# Nanobody variants against a cupin domain

The target was a cupin type-2 domain-containing protein. The site combined strands bearing aromatic and charged side chains with neighbouring loops, one of which ran from aromatic into acidic residues.

Target sequence: MPDNLFTALPALDPQAAEQFDDLLRRPGLRIERIVSSGQASPPDFWYDQDEGEWVVVLSGSAGLRLEHEAEPRVLRPGDHLDIPPNCRHRVEWTEAGVTTVWLAVFYDA

Starting nanobody: QLQLVESGGGLVQAGGSMRLSCAASRNIVRFGLGWHRQAPGKQRELVAKIENKDPTYADSVKGRFTISRDNTKNTVYLQMNSLKVEDTAVYYCAAWDYLYPDFYWGQGTQVTVSS

Predicted starting complex, target first:
Amino acid sequence: MPDNLFTALPALDPQAAEQFDDLLRRPGLRIERIVSSGQASPPDFWYDQDEGEWVVVLSGSAGLRLEHEAEPRVLRPGDHLDIPPNCRHRVEWTEAGVTTVWLAVFYDA
Amino acid sequence: QLQLVESGGGLVQAGGSMRLSCAASRNIVRFGLGWHRQAPGKQRELVAKIENKDPTYADSVKGRFTISRDNTKNTVYLQMNSLKVEDTAVYYCAAWDYLYPDFYWGQGTQVTVSS
């Protein structure tokens, strides 16, 4: 039986933290599943990391803001984005009342 | 879900140095990380925290302690220099998801500074 990214999803809980699952870890590379259900970055908060991060939305939807851009990018299933090393970014929204599944690939600078 | 395990504590003479480590069970890139301590008969207090790349220190340890993180090893460190008897406490590793206010805590490691 193959492993599946859409199994073992948590029940929707608007007060819970996002779920993170390590899928693969190798030198210079990590792959992670992220499950969101309406969470967003706090006001004025920006992620700022040395690792690059390539991300794809597999179900649901989200708005991801890169600091250099005027508007958030809307990501629907199949949309993907490369966040280069040290690029400040934040999650402006994830769709409320819906399970959003992301796949993230972290790579070394 | 996120488990934290501290190590590196023990007995040290005043003026000495010690490094604490905290291993996380998951990727920590999206987490704030910190160290708290609790001395006998006192409340747990923040010692140091690091969010992204920005460390913050309690006044009592500033200039003596350094917090750092290694996301590739899922580990946060506390380098403690110029230790004083007053630094004697159980030291706890903490982590928090930036989007969710609850903390994950380790079990603690004892640091004892003798005169």
């Amino acid at each position: 039986m193959p492993d599946n990214l859409f199994t073992a999803l948590p029940a929707l809980d608007p007060q819970a933290a996002e779920q993170f699952d390590d899928l693969l870890r190798r030198p210079g590379l990590r792959i992670e599943r992220i499950v969101s259900s309406g969470q967003a970055s706090p006001p004025d908060f920006w992620y700022d990391q040395d690792e690059g991060e390539w991300v794809v939305v597999l179900s649901g939807s989200a708005g991801l803001r890169l600091e250099h851009e005027a508007e958030p990018r809307v990501l629907r299933p199949g949309d993907h984005l490369d966040i280069p090393p040290n690029c400040r970014h934040r999650v402006e929204w994830t769709e409320a009342g819906v399970t959003t599944v992301w796949l993230a690939v972290f790579y070394d600078a | 879900q996120l488990q934290l395990v501290e190590s590196g504590g023990g007995l040290v003479q005043a003026g000495g140095s010690m490094r604490l480590s905290c291993a996380a069970s998951r990727n920590i890139v999206r987490f704030g990380l910190g160290w708290h301590r609790q001395a006998p008969g006192k409340q747990r207090e923040l010692v140091a925290k690091i969010e992204n790349k920005d460390p913050t220190y309690a006044d009592s340890v500033k200039g003596r302690f350094t917090i750092s993180r290694d996301n590739t090893k899922n580990t946060v460190y506390l380098q403690m220099n110029s230790l004083k008897v007053e630094d004697t406490a159980v030291y706890y590793c903490a982590a928090w998801d930036y989007l969710y206010p609850d903390f994950y805590w380790g079990q603690g490691t004892q640091v004892t500074v003798s005169s």

Every structure and binding outcome below was computed rather than measured. Numbering is sequential along each chain and follows no antibody scheme.

Initially, CDR1 lay against the strands around target Phe20 and Glu32, CDR2 met the loop around target Asp48, and CDR3 reached the loops around target Ala17 and Pro42. Each candidate was made by mutating the template, the best nanobody so far, and was compared with it.

## 1. Asn52→Met

The Asn52→Met variant was predicted to bind far worse. In CDR2, Asn52 had hydrogen-bonded to the backbone of target Trp46 and Asp48. Methionine lacks the amide for those bonds, a plausible reason that no reliable complex emerged.

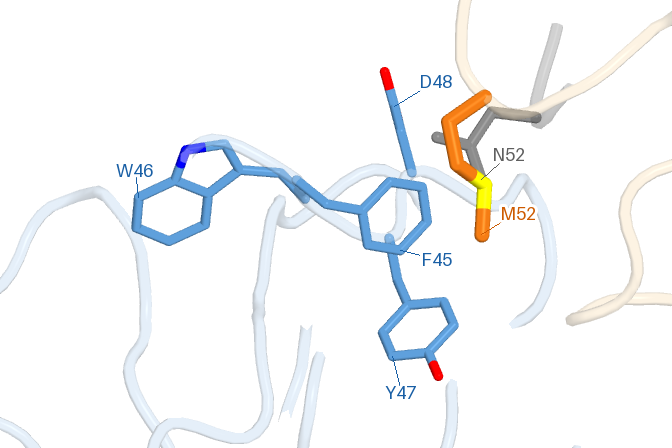
Asn52→Met overlaid on the earlier pose, with the old side chain gray, the new one orange, and target residues including Trp46 and Asp48 blue. The close-ups each come from a single predicted structure, whose polar contacts are dashed; the text follows the consensus of the predictions, so the two can differ.

## 2. Arg26→Tyr, Tyr98→Trp

In the modelling, Arg26→Tyr with Tyr98→Trp appeared to compromise binding severely. Binder Arg26 had hydrogen-bonded to the target Phe20 backbone, while Tyr98 rested against target Phe45 and Tyr47. The variant's placement was uncertain, and neither mutation could be singled out.

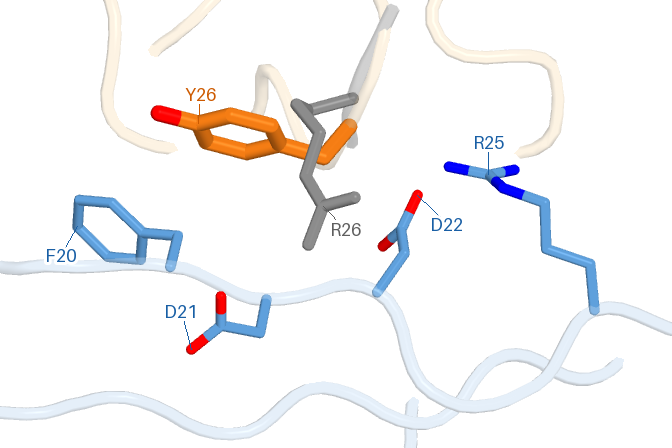
Arg26→Tyr near target Phe20 and Asp22.

## 3. Asp97→Pro, Leu99→Gly, Asp102→Pro

With Asp97→Pro, Leu99→Gly and Asp102→Pro in CDR3, predicted binding was much stronger, and this candidate became the template. Pro97 packed against target Ala17 and removed a negative charge near target Glu18, possibly easing repulsion. Gly99 gave up leucine's packing against target Glu18 and Ala40 through Pro42, only grazing the last. Binder position 102 made no lasting contact in either form.

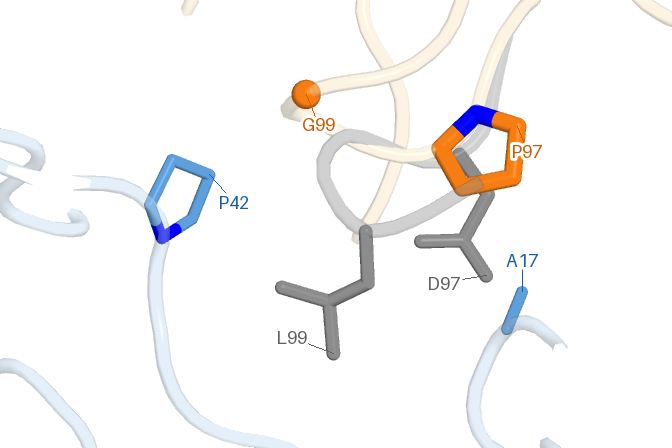
Leu99→Gly and Asp97→Pro near target Ala17 and Pro42, with the old binder overlaid on the new pose.

## 4. Arg26→Lys, Arg30→Asn

After Arg26→Lys and Arg30→Asn in CDR1, the computed interaction lost much of its strength and had no dependable geometry. Binder Arg26 had rested on target Asp22, and binder Arg30 had formed salt bridges with target Glu32 and Glu53. Short, neutral asparagine could not reproduce those, though their importance was not isolated here.

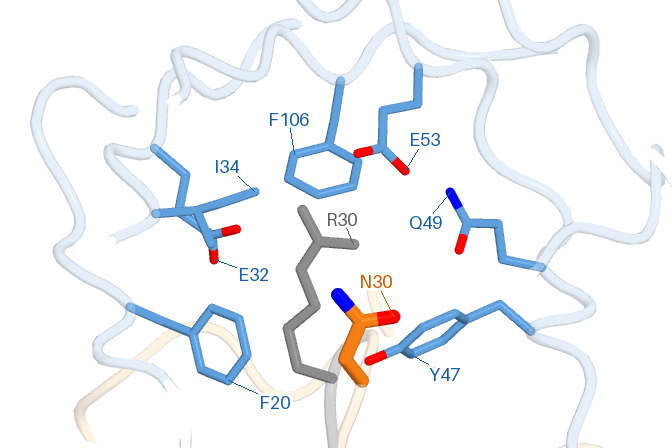
Arg30→Asn overlaid on the earlier pose, near target Phe20, Glu32 and Glu53.

## 5. Val29→Ile, Arg30→Tyr, Asn52→Ile

Val29→Ile, Arg30→Tyr and Asn52→Ile greatly loosened the predicted grip, leaving no convincing complex. They enlarged a side chain lying against target Gln49 and Phe106, removed the charge facing target Glu32, and eliminated CDR2's backbone-binding amide. Any of these could have contributed.

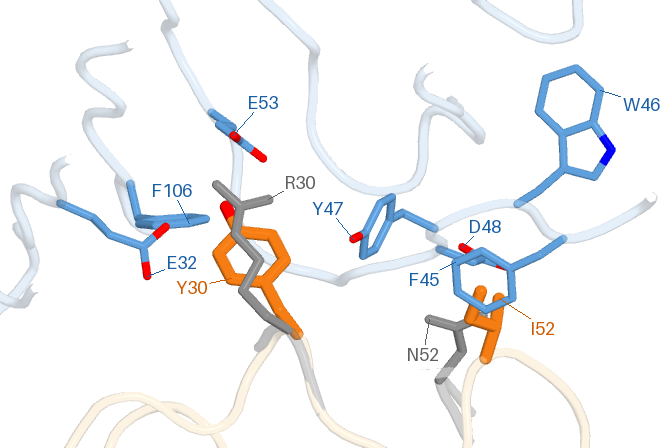
Asn52→Ile and Arg30→Tyr overlaid on the earlier pose, near target Glu32, Trp46 and Asp48.

## 6. Asn27→Leu, Arg30→Ile

The Asn27→Leu, Arg30→Ile variant was expected to bind far worse and could not be placed reliably. Binder Asn27 had hydrogen-bonded to target Arg30. Both replacements were hydrocarbon side chains, probably poor partners for the charged residues on these strands.

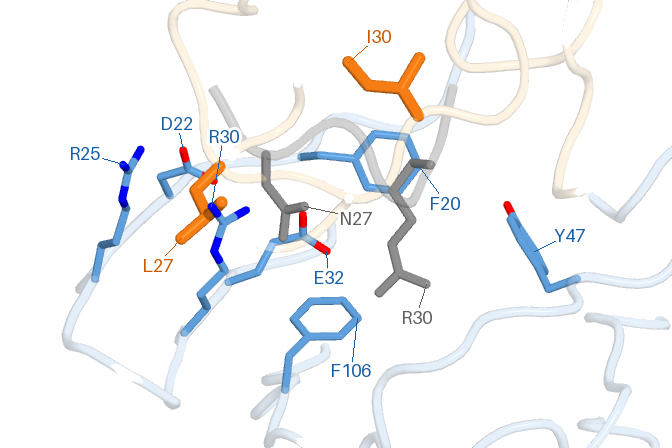
Asn27→Leu and Arg30→Ile overlaid on the earlier pose, near target Asp22, Arg30 and Glu32.

## 7. Gly99→Leu

Gly99→Leu appeared to weaken modelled binding sharply. Leucine recovered its packing against target Glu18 and Ala40 through Pro42, but binder Arg26, Arg30 and Pro97 lost theirs against target Asp22, Phe106 and Ala17, respectively. This reversal showed that glycine mattered in this template, perhaps by allowing a CDR3 shape that seated the whole nanobody better.

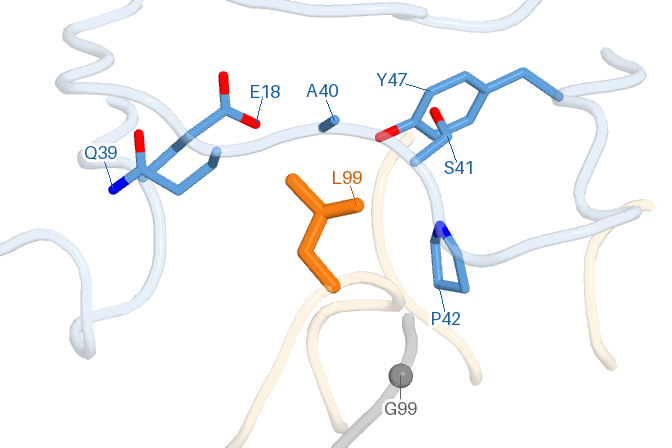
Gly99→Leu near target Glu18, Ala40, Ser41 and Pro42.

## 8. Arg30→His

The Arg30→His variant was predicted to bind more strongly and became the template. Histidine traded the salt bridges for a hydrogen bond to target Glu32, kept the packing against target Phe20, and met Ile34 in place of Phe106. Binder Asn27 gained a hydrogen bond to target Glu32 and Tyr98 reached target Pro42, although Asn27 and Val29 lost some packing. A compact polar ring may have suited this mixed surface while leaving Glu32 accessible to Asn27.

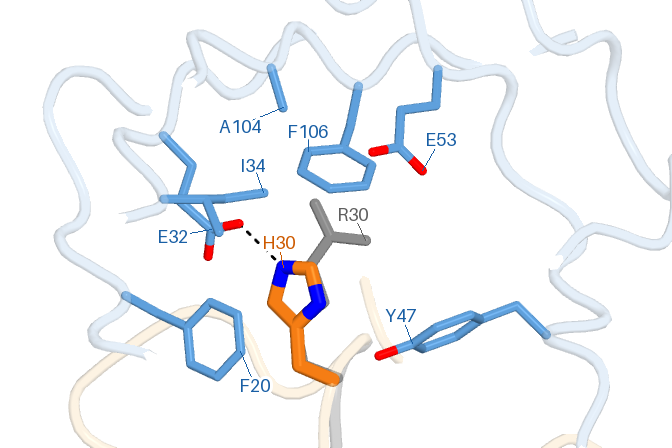
Arg30→His near target Phe20, Glu32 and Ile34.

## 9. Asn52→Leu, Gly99→Arg

With Asn52→Leu and Gly99→Arg, the computed interaction weakened greatly, and no trustworthy arrangement was found. Leucine could not supply asparagine's hydrogen bonds to the target backbone, and arginine added bulk near target Pro42. Both echoed earlier unfavorable single mutations.

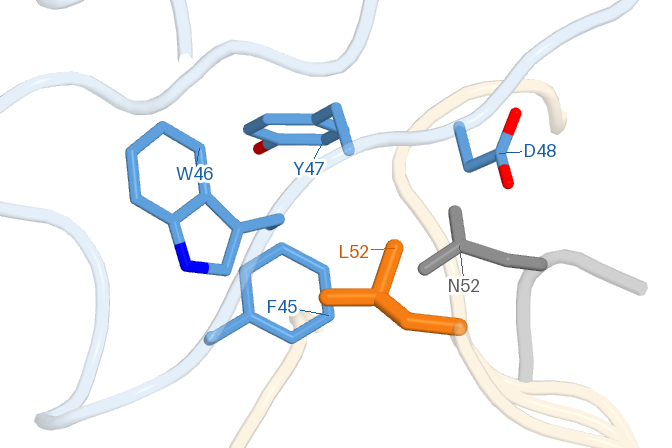
Asn52→Leu overlaid on the earlier pose, beside target Phe45 through Asp48.

## 10. Phe31→Leu, Tyr98→Lys, Tyr100→Leu

Phe31→Leu, Tyr98→Lys and Tyr100→Leu left the predicted grip far looser and the pose unresolved. Binder Phe31 had contacted target Phe20, Tyr98 had covered target Pro42, Phe45 and Tyr47, and Tyr100 had hydrogen-bonded to the backbone of target Gln15 and Ala16. Removing these rings together probably cost both packing and polar contact.

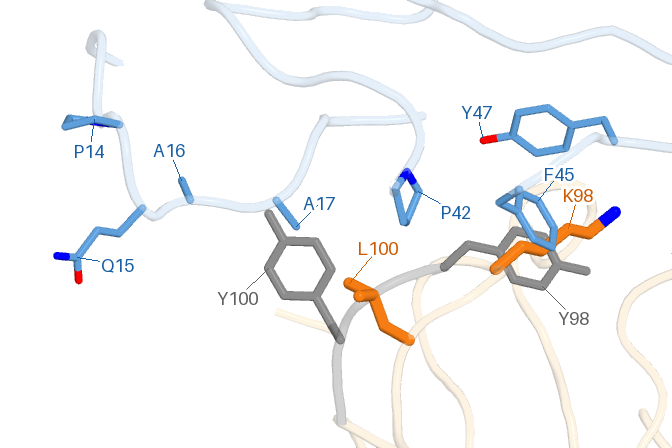
Tyr98→Lys and Tyr100→Leu near target Gln15, Ala16, Phe45 and Tyr47.

## 11. Asn27→Tyr, Val29→Gln, His30→Met

The Asn27→Tyr, Val29→Gln, His30→Met variant was computed to bind far worse, without a credible pose. It replaced the CDR1 side chains that hydrogen-bonded to target Glu32 and put a longer, polar residue at the contact with target Phe106, likely disrupting the fit along the strands.

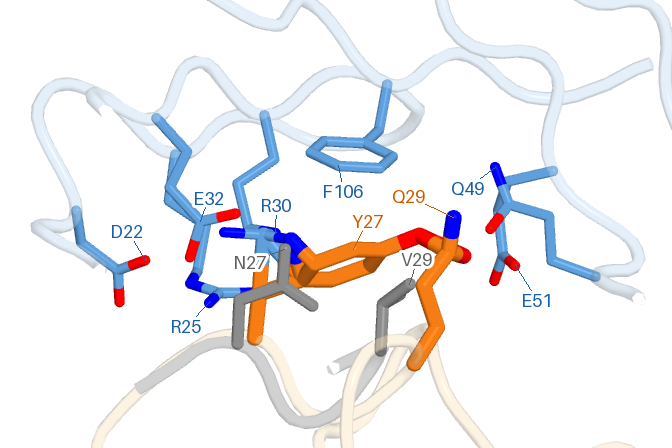
Asn27→Tyr and Val29→Gln near target Arg30, Glu32 and Phe106.

## 12. Asn52→Tyr

Asn52→Tyr appeared to damage predicted binding badly, and the complex was poorly defined. Tyrosine can hydrogen-bond, but its hydroxyl probably extended too far to replace a short amide against the backbone of target Trp46 and Asp48.

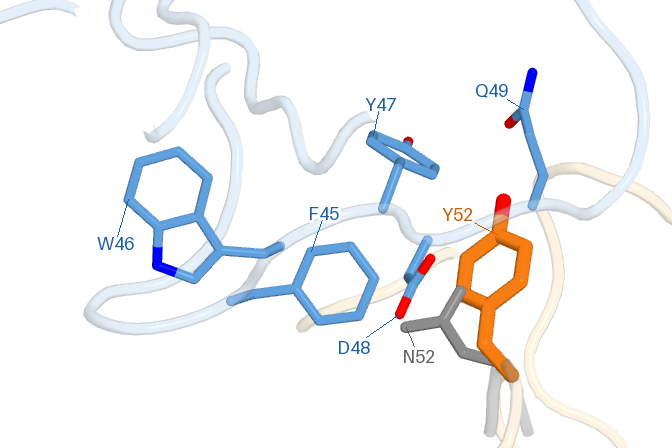
Asn52→Tyr beside target Phe45 through Gln49.

## 13. His30→Tyr, Lys53→Trp, Phe103→Leu

With His30→Tyr, Lys53→Trp and Phe103→Leu, modelled binding was much weaker and the placement doubtful. Tyrosine enlarged the ring facing target Glu32, and tryptophan could not keep lysine's salt bridges to target Asp48 and Asp50. These seemed likelier causes than losing binder Phe103, which had only brushed target Ala17.

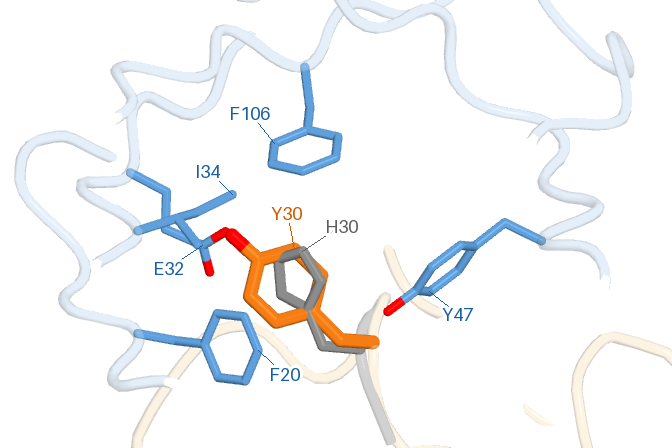
His30→Tyr overlaid on the earlier pose, near target Phe20, Glu32 and Ile34.

## 14. Phe31→Tyr, Pro97→Asn

With Phe31→Tyr and Pro97→Asn, the predicted interaction gained strength, and both entered the template. Their own contacts did not explain why: Tyr31 touched target Phe20 more lightly, and Asn97 lay against target Ala17 as proline had. Elsewhere, binder His30 gained packing against target Glu32, and Tyr100 against target Gln15 and Ala16. However, Tyr100 lost its hydrogen bond to Gln15, and binder Lys53 lost its packing against target Gln49.

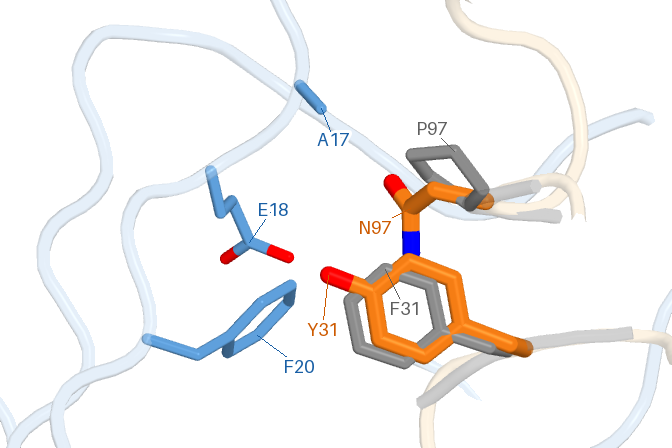
Pro97→Asn and Phe31→Tyr near target Ala17, Glu18 and Phe20.

## 15. Tyr31→Thr, Lys53→Arg, Pro101→Leu

Tyr31→Thr, Lys53→Arg and Pro101→Leu loosened the computed grip drastically, with no reliable complex. Binder Tyr31 and Pro101 had only skimmed the target, and arginine retained the charge suited to target Asp48 and Asp50. The contacts offered no clear explanation.

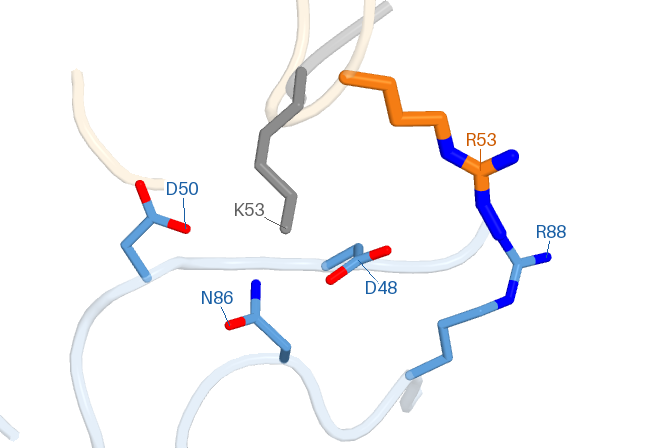
Lys53→Arg near target Asp48, Asp50 and Asn86.

## 16. Arg26→Lys, Tyr100→Pro

The Arg26→Lys, Tyr100→Pro variant was predicted to bind worse. Lys26 preserved the hydrogen bond to the target Phe20 backbone. Tyr100 had packed against target Gln15 through Ala17 and Gln39 and bonded to the Ala40 backbone, whereas proline met only Ala16. That loss was the likelier cause, though untested alone.

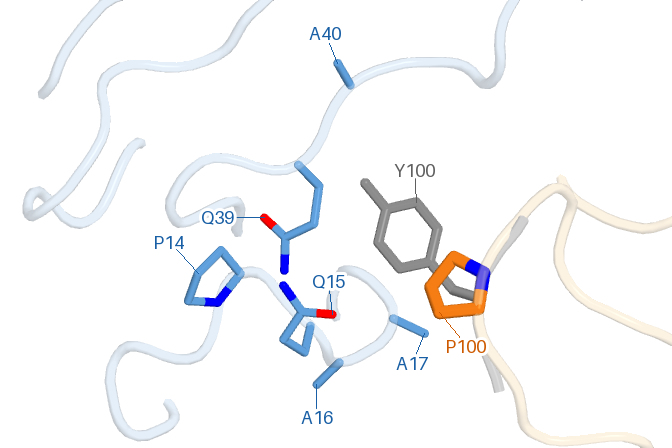
Tyr100→Pro near target Gln15, Ala16, Gln39 and Ala40.

## 17. Tyr98→Leu

Tyr98→Leu appeared to compromise modelled binding. Leucine still reached target Pro42 and Phe45 but missed Tyr47, and binder Asn52 lost its packing against target Tyr47 and Asp48. The aromatic ring may have helped seat CDR2 as well as CDR3.

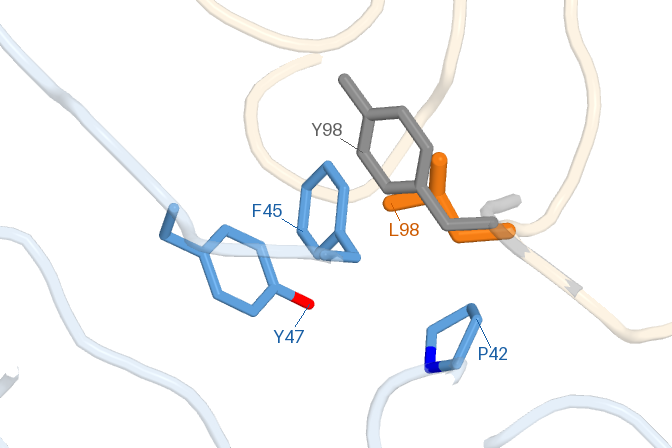
Tyr98→Leu near target Pro42, Phe45 and Tyr47.

## 18. Val29→Ser, His30→Arg

The Val29→Ser, His30→Arg variant was expected to bind much less strongly. Serine gave up valine's packing against target Gln49 and Phe106 for glancing contacts, and framework Asn71 lost its hold on target Arg30 and Glu51. The salt bridges to target Glu32 and Glu53 returned, but as candidate 8 suggested, they did not ensure a better interface.

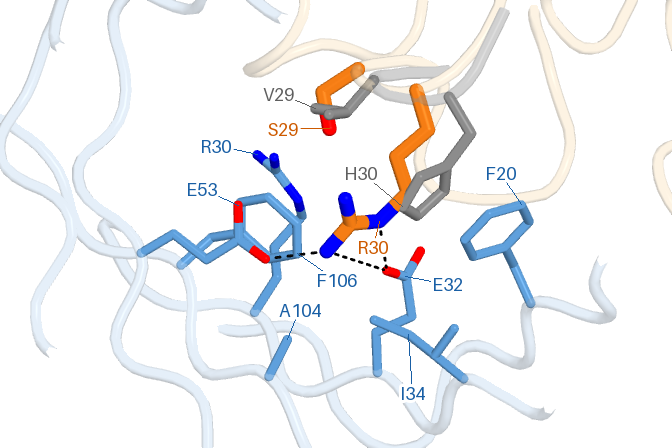
His30→Arg and Val29→Ser near target Glu32, Glu53 and Phe106.

## 19. Val29→Thr

With Val29→Thr, the computed interaction lost strength. Threonine kept contact with target Phe106 but not Gln49, and binder Asn71 again lost its contacts with target Glu51. Because threonine resembles valine in size, the position probably favored a methyl group over a hydroxyl.

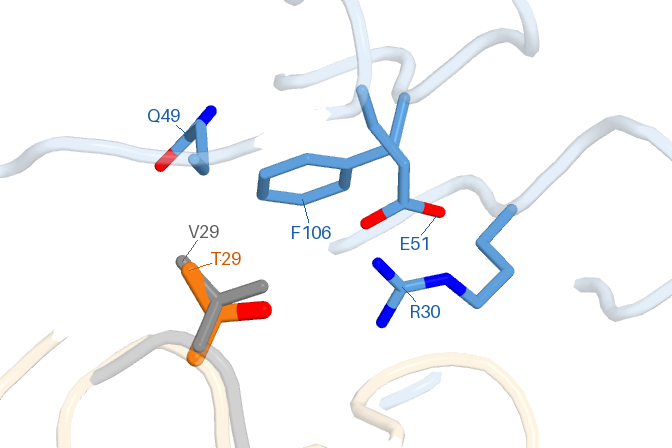
Val29→Thr near target Gln49, Glu51 and Phe106.

## The best design and what the predictions favored

Candidate 14 ranked highest, with predicted binding far better than the start. It carried Arg30→His, Phe31→Tyr, Asp97→Asn, Leu99→Gly and Asp102→Pro.

Final nanobody: QLQLVESGGGLVQAGGSMRLSCAASRNIVHYGLGWHRQAPGKQRELVAKIENKDPTYADSVKGRFTISRDNTKNTVYLQMNSLKVEDTAVYYCAAWNYGYPPFYWGQGTQVTVSS

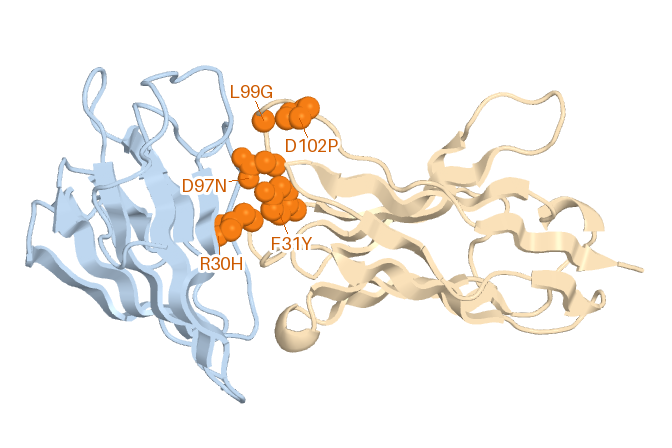
The final complex, with the target pale blue, the binder pale orange, and side chains differing from the start as orange spheres.

In CDR1, the predictions favored a small nonpolar valine at 29 against target Phe106, and histidine over arginine at 30, sharing target Glu32 with binder Asn27. In CDR2, they favored the short amide of Asn52 against the backbone of target Trp46 and Asp48, with positively charged Lys53 retained beside target Asp48 and Asp50. In CDR3, they favored glycine at 99 between aromatic side chains: Tyr98 against target Phe45 and Tyr47, and Tyr100 against the loop around target Ala16. The better designs also had a neutral residue at 97, near target Glu18. Evidence for binder positions 27, 53, 97 and 100 came only from combined mutations.

The clearest changes to avoid, as modelled, were bulky or hydrophobic replacements at 52, polar ones at 29, and leucine at 98 or 99. Extra packing or salt bridges at one position did not improve predicted binding when contacts elsewhere were lost.